# Side-chain changes in a minibinder against a GntR-type helix-turn-helix protein

## The starting design and its pose

The starting design is a 77-residue minibinder that lays its first helix against an HTH gntR-type domain-containing protein from Porphyromonas. All structures and outcomes described here are computed predictions, and none has been confirmed by experiment.

Target sequence: MNPIHPQSIFLQIADQIRDAILVGRYKPGEKIPSVREMAANLEVNPNTVVKAYEQLIAGGLIASQLGVGFFVCEGALERVLALRRNIFFKDIVPSIVKEMHLLHISEEDGTEAIQRSYRSWKEETTDNSKEQ

Starting binder sequence: MPLRITLRADGTPEQRASLAVFAQARFEELRERGASPDEILETLSAELLEHARARMDGPTVTASRRDDNLTFVVRAQ

Here is the predicted structure of the unmutated complex.
């Protein structure tokens, strides 16, 4: 995504954690890194990680168990899916349309490109039966 | 022996999240410095009050210890 308005670093961190939940890298009940560990891993100020975690807790995606750490909430995957669908239709699709306008790509050509990409991805996924 | 820490807080979800993240991060720092449970109780309760004063109206903090269980309660006016 080519952001029209650059995200703050703490929002980028929160997005990375939402992505990890979405793809199953962080599962419900699983401990995520501490503020200090995350800040070291990402080479950012710990206060930036604090803000990211505050947003995730307020959104019900992670919870603090004081003295132990931060954990992925039950139902976090469902909440991330709902959030990401909203972002897709509200932000991503309009951004694609804006880029199409800037590059003089017609609605017809843009739609066809999406359809081709969807077919190609679907064929690859369907033909991925080479697992023993 | 590992400490068990409980934080209960009034406030909006955003205020409670701020307190929770602050408390966990400060607890880890105090433990790394070798603070005793009583030092953690005293220091973290004072710091939680200070943190809450910047974010909510008229907060109070009650802190108590039972063996290795520390409980902090942040109330709003």

Early in binder helix 1, A17 rests against target E54 and I57, and S18 forms a hydrogen bond with target E54. Binder V21 sits among target V50, Y53, E54 and F70. Further along, binder A23, Q24 and F27, together with I5 of strand 1, meet the target loop formed by L66 and G67. Binder Q24 also contacts target G69 and F70 and hydrogen-bonds to the backbone of target G67. Toward the far end of the helix, binder E32 forms a salt bridge with target R36.

Each trial makes changes to the template, meaning the best binder so far, and is compared with it. Residues belong to the binder unless identified as the target's.

## The target-facing side of helix 1

Trial 1. With V21->I/E32->R installed, the design is predicted to be an inferior binder. It has no reliable pose, so only the old contacts can guide interpretation. Isoleucine adds a carbon where V21 fits among target V50, Y53, E54 and F70, and arginine puts a positive charge where E32 pairs with target R36. Crowding and charge repulsion are both plausible, and the trial does not separate them.

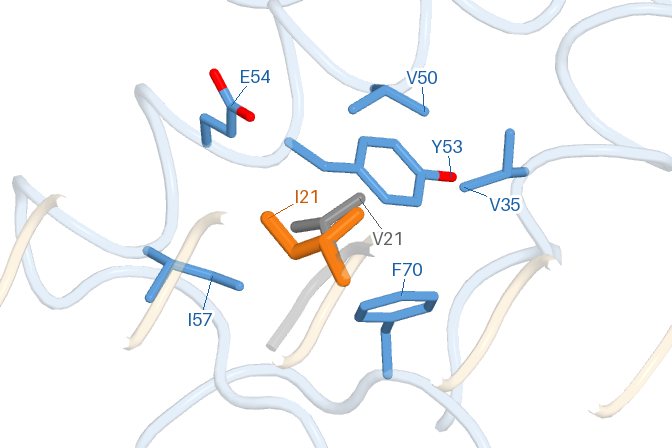
Close-up of V21->I, with the old side chain in gray, the new one in orange and target V35, V50, Y53, E54, I57 and F70 in blue. In every panel, a dashed line is a polar contact in that particular model; the text goes by what most predictions agree on, which may be fewer bonds.

Trial 2. Here E14->M/E28->K is examined, and predicted binding is diminished. In the template both glutamates lie at the rim of the interface, E14 grazing target A58 and E28 grazing target S34. The variant cannot be placed with confidence. It makes the helix less negative, which may be unwelcome near target R36, but such marginal contacts do not establish a cause.

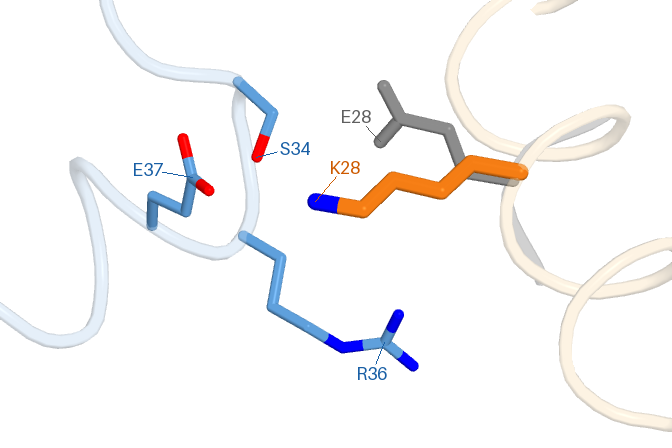
E28->K, overlaid on the template's pose, beside target S34, R36 and E37.

Trial 3. Q24->E/D57->P appears to impair modelled binding, and the pose becomes uncertain. Glutamate has the shape of Q24 but lacks its amide hydrogen-bond donor, so it may be unable to keep the bond to the backbone of target G67. It would also bring a charge against target L66 and F70. D57 lies in a loop with no consistent target contact, although proline there could affect the binder's fold.

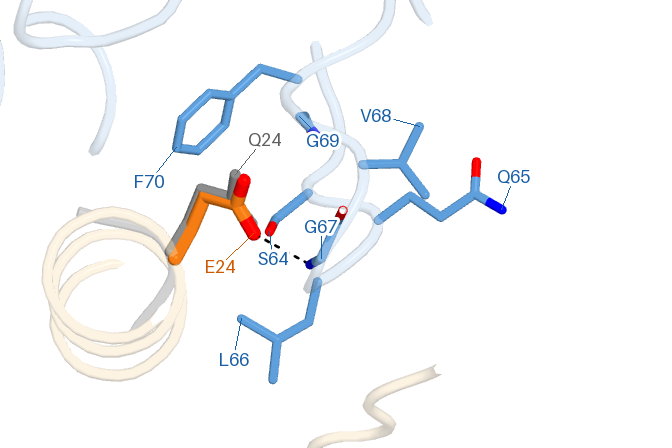
Q24->E with the target segment from S64 to F70.

## Strand 1 and the edge of the interface

Trial 4. For I5->V/D67->G/A76->L, predicted affinity is much higher than the template's. V5 lies against target L66 and G67, as I5 does, and the unchanged F27 gains a contact with target L66. Binder positions 67, in a loop, and 76, in strand 3, have no lasting contact with the target before or after. The smaller valine may let the target loop settle closer, or the other changes may help the binder's fold, so none can take sole credit. All three are carried into the new template.

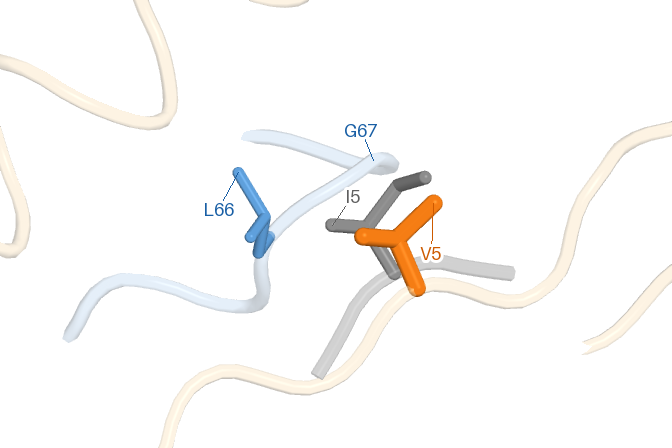
I5->V next to target L66 and G67.

Trial 5. T6->I/E28->Y, assessed against the target, gives a large loss in computed affinity. T6 in strand 1 only brushes target L66, and E28 does the same with target S34. Both replacements are larger and more hydrophobic, yet the variant finds no dependable pose. Added bulk at the edge may interfere with docking, but the contacts do not show which change is responsible.

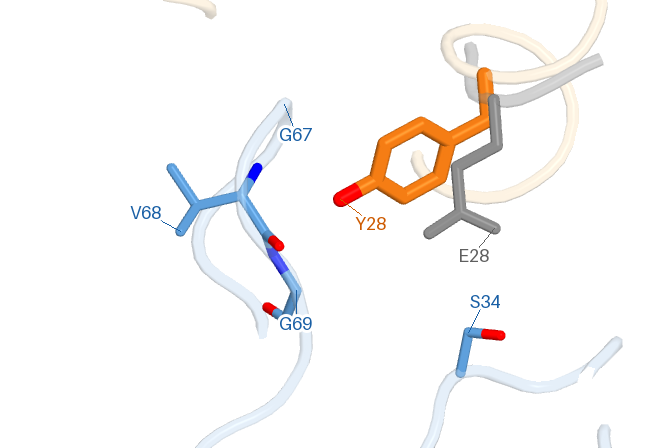
E28->Y with target S34, G67, V68 and G69.

Trial 6. The predicted binding outcome for M1->G/L7->M, relative to the template, is a gain. Position 1 makes no sustained target contact as either residue, and M7 in strand 1 skims target L66 just as L7 does. Methionine is more flexible than leucine and might ease local packing, but the contacts leave the gain unexplained. Both changes join the template.

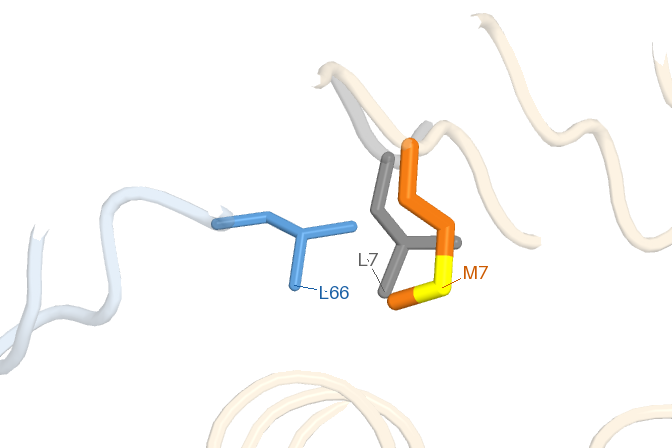
L7->M near target L66.

## Helix 1 between the target's helix and loop

Trial 7. With A17->L/A20->L in place, the binder is expected to be far inferior. A17 fits against target E54 and I57, while A20, one helical turn along, lightly touches target S64. No trustworthy pose emerges with the leucines. Alanines allow a helix to approach its partner closely, so one or both of the larger side chains probably hold the surfaces apart.

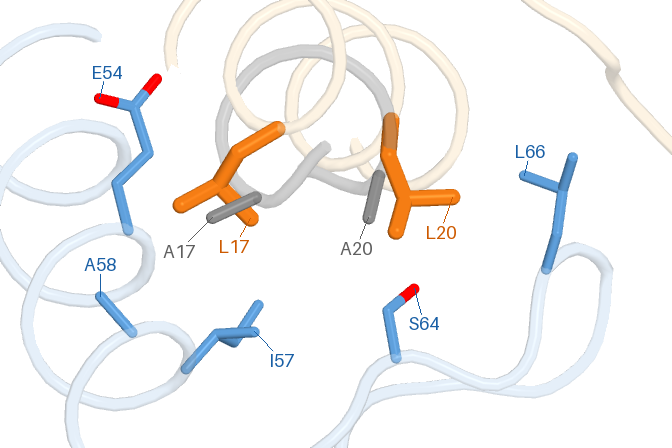
A17->L/A20->L with target E54, I57, A58, S64 and L66.

Trial 8. When Q24->H/F27->L is examined, predicted binding is essentially unaffected. H24 retains the contacts with target L66, G69 and F70, and hydrogen-bonds to target S64 in place of the G67 backbone, which binder R31 now engages. F27 rests on target G67 in this template, whereas L27 rests on target L66, and V21 loses its contact with target F70. These exchanges seem to balance, suggesting that the target loop accepts more than one arrangement of polar partners. The template is kept.

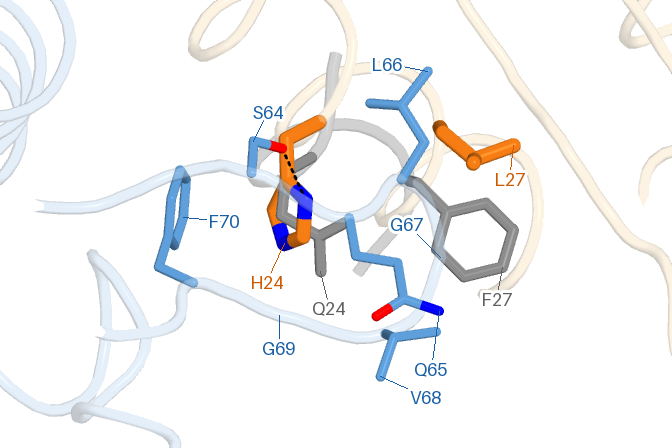
Q24->H/F27->L along target residues S64 to F70.

Trial 9. V5->I/A17->S appears to impair predicted binding severely. I5 keeps target L66 but loses target G67, and S17 keeps target I57 but loses target E54. Serine brings a hydroxyl against a nonpolar side chain, which may carry a desolvation cost. The return to isoleucine also undoes part of trial 4, so either change could contribute.

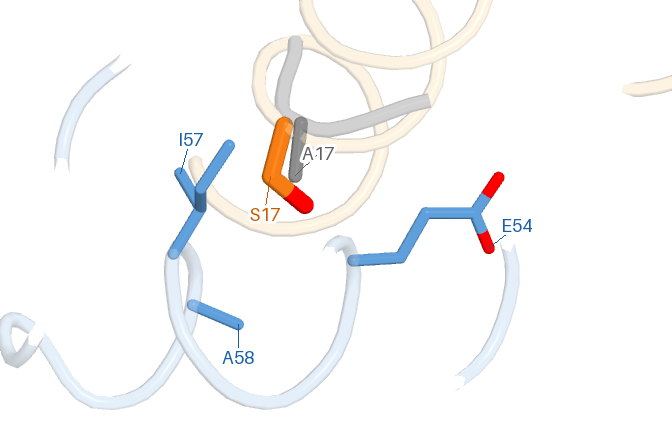
A17->S facing target E54, I57 and A58.

Trial 10. For V21->F/E32->R, computed affinity is much lower than the template's, and no clear binding mode remains. The aromatic ring may be too large for the site that valine occupies among target V50, Y53, E54 and F70. As in trial 1, however, the change comes with a charge reversal opposite target R36, so the cost of extra size at position 21 is not isolated.

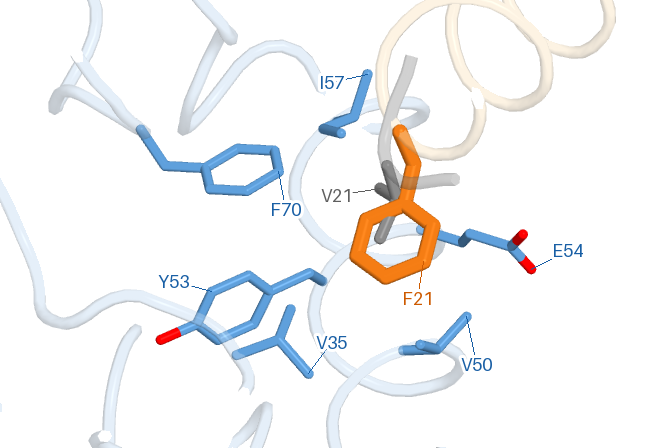
V21->F with target V35, V50, Y53, E54, I57 and F70.

Trial 11. V5->I/A17->Y/F27->T, modelled against the target, shows a large loss in affinity. Y17 contacts target I57 and A58 but not E54, I5 again lacks the contact with target G67, and T27 scarcely reaches the loop on which F27 rests. Binder R31 gains a hydrogen bond to the backbone of target G67, while binder R33 comes close to the like charge of target R36. Thinner packing on the loop, a helix shifted by tyrosine and charge repulsion could each play a part.

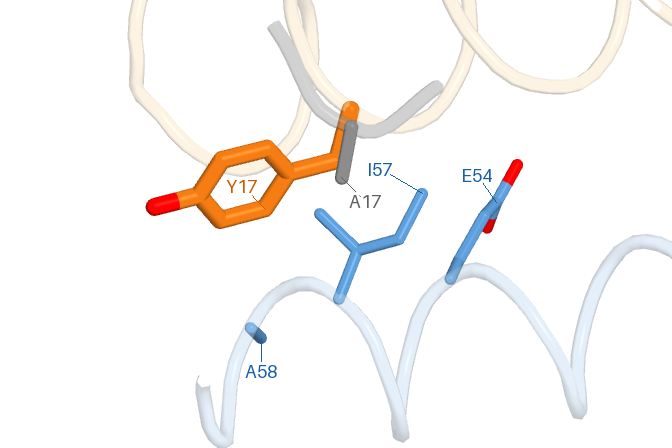
A17->Y beside target E54, I57 and A58.

Trial 12. Compared with the template, the predicted outcome for T6->L/V21->K is a heavy loss, with the binder's placement left unresolved. Lysine would put a long, charged side chain into the largely nonpolar patch of target V50, Y53 and F70, a cost that nearby target E54 may not offset. Leucine replaces a threonine that only grazes target L66, but it may contribute too, since trial 5 also pairs a hydrophobic residue at position 6 with a large loss.

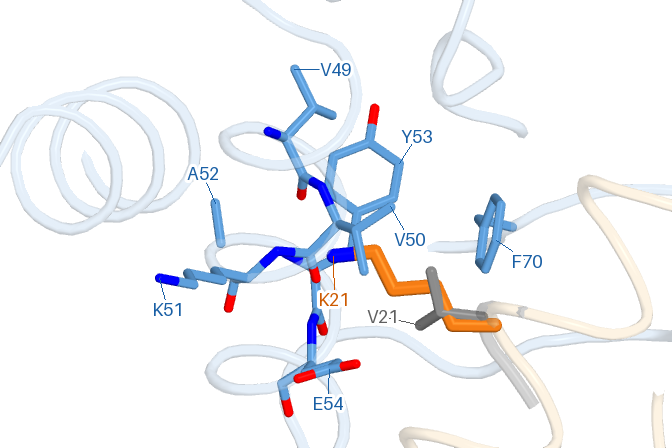
V21->K, overlaid on the template's pose, with target V49 to E54 and F70.

## The surface around target L66

Trial 13. With A23->V/S36->T installed, the binder is predicted to be markedly inferior. V23 in helix 1 contacts target L66 as A23 does, and loop position 36 has no persistent target contact in either form. The contacts do not account for the loss. One possibility is that valine, branched and less suited to a helix than alanine, strains the fit here.

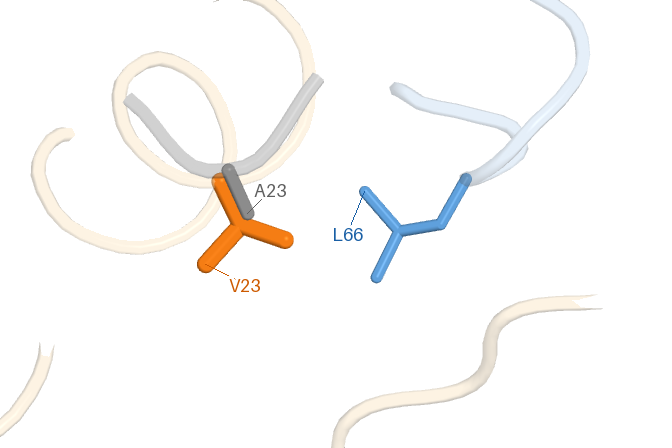
A23->V against target L66.

Trial 14. Here the change is A20->V/A23->R/E32->D, and computed binding is greatly diminished, with no convincing pose. Valine and arginine add bulk where A20 approaches target S64 and A23 meets target L66. Aspartate keeps the charge of E32 but is shorter, and may reach target R36 less easily. Any of the three could be responsible.

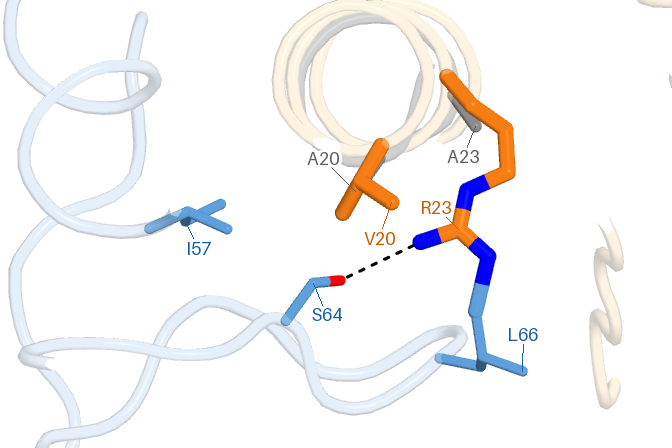
A20->V/A23->R with target I57, S64 and L66.

Trial 15. A23->P/E29->L/F72->M appears to weaken modelled binding sharply, and the variant has no well-defined position on the target. Proline lacks the backbone NH needed within a helix and probably distorts helix 1 where A23 meets target L66. The other changes remove a negative charge at the fringe of target R36 and an aromatic ring in strand 3 that skirts target L66, and both may add to the loss.

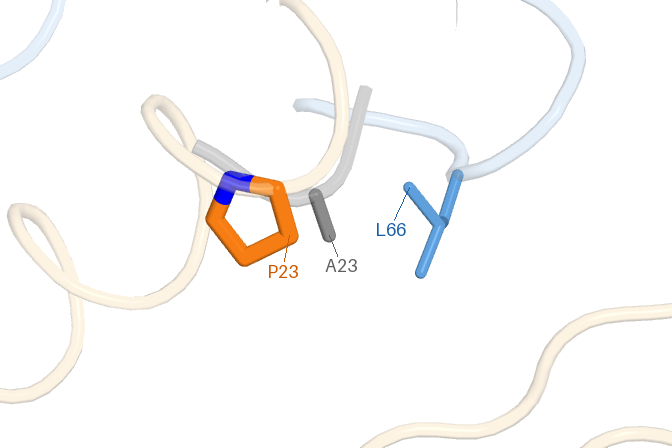
A23->P beside target L66.

## The middle of helix 1 and its neighbours

Trial 16. For T6->S/A25->V, predicted affinity is higher than the template's. A25 has no regular contact with the target, whereas V25 reaches target V35. S6, like T6, only brushes target L66. The new hydrophobic contact between the valines is the likeliest explanation, although a contribution from serine cannot be excluded. Both changes are carried forward.

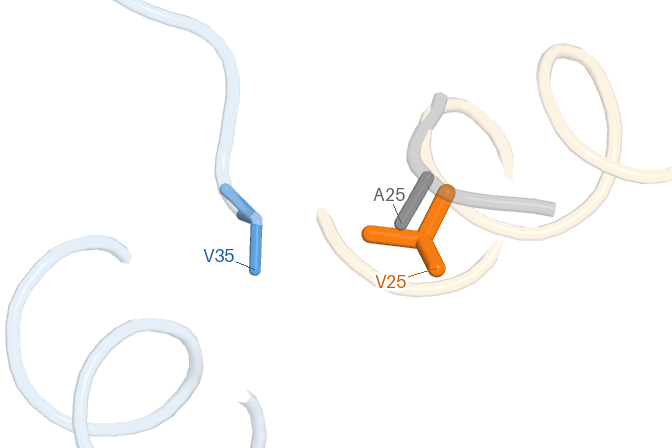
A25->V with target V35.

Trial 17. A23->R/E28->D, assessed against the target, gives a large loss in predicted affinity. R23 keeps the contact with target L66 and hydrogen-bonds to target S64, while D28 gives up the light touch on target S34. Binder E29 gains a salt bridge with target R36. Q24 now contacts target S64 but loses its hydrogen bond to the backbone of target G67. The new polar contacts apparently do not compensate for an altered fit at the target loop.

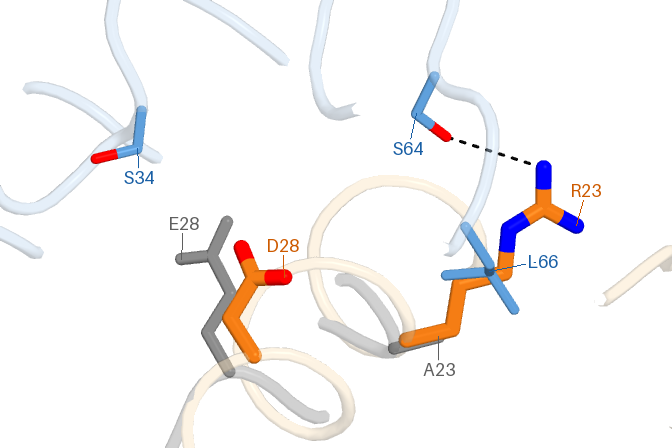
A23->R/E28->D with target S34, S64 and L66.

Trial 18. The computed outcome for V21->E/Q24->E, set against the template, is a large loss, and no reliable pose is found. In the template V21 lies among target V50, Y53, E54 and F70, and Q24 contacts target L66 and F70 while bonding to the backbone of target G67. Carboxylates are probably costly to bury at these sites. E21 may also repel target E54, and the E24 side chain cannot donate a hydrogen bond as glutamine does.

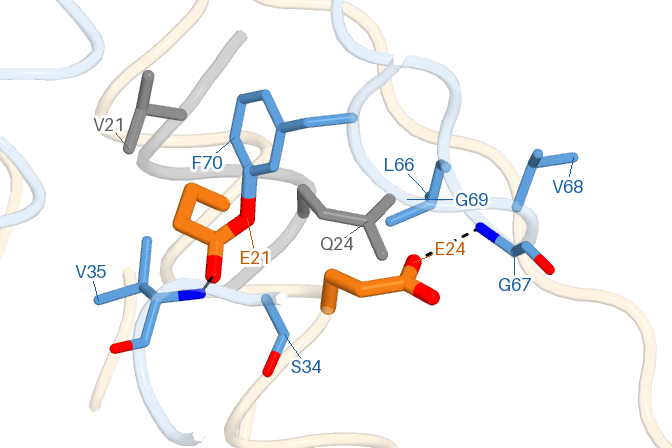
V21->E/Q24->E with target S34, V35 and L66 to F70.

## The resulting interface

The best design overall comes from trial 16. It carries M1->G/I5->V/T6->S/L7->M/A25->V/D67->G/A76->L and is predicted to bind far better than the starting design, with a confidently modelled interface.

Final binder sequence: GPLRVSMRADGTPEQRASLAVFAQVRFEELRERGASPDEILETLSAELLEHARARMDGPTVTASRRGDNLTFVVRLQ

The main contacts of the starting helix persist. In addition, P13 and A17 lie against target A58, V25 meets target V35, and F27 spans target L66 and G67. V5 now rests on target L66 alone.

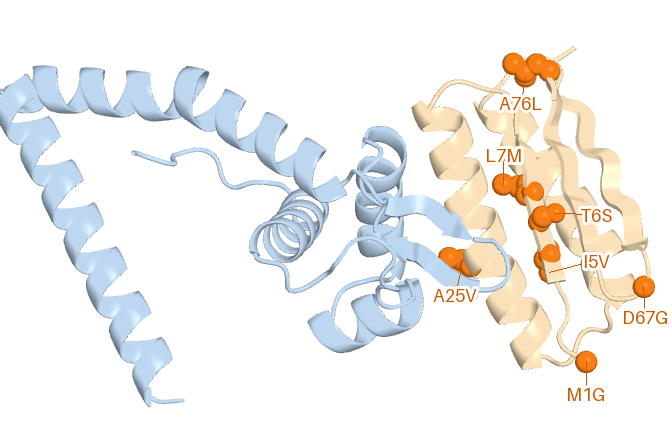
The whole final complex, with the target in pale blue, the binder in pale orange and side chains that differ from the start as orange spheres.

## What this target wants from a binder

The predictions favor a closely seated helix with compact side chains at its centre. That means alanine at position 17 against target E54, I57 and A58, alanines at 20 and 23 near target S64 and L66, and valine at 21 among target V50, Y53, E54 and F70. A modest hydrophobic residue at 25 extends this surface to target V35, while V5 and a sizeable nonpolar residue at 27 cover the target loop.

The favored polar contacts are a neutral hydrogen-bonding residue at 24 (glutamine, or histidine when paired with L27) and glutamate at 32 opposite target R36. S18 bonds to target E54 in both the starting and final designs, though no trial varies it.

The predictions argue against larger residues at 17, 20, 21 and 23, charges at 21 and 24, a positive charge at 32, and proline within helix 1. Variants with a bulky hydrophobic residue at 6 or a replacement for E28 also fare poorly. Because every trial combines changes, these preferences are inferences from the pattern of predictions.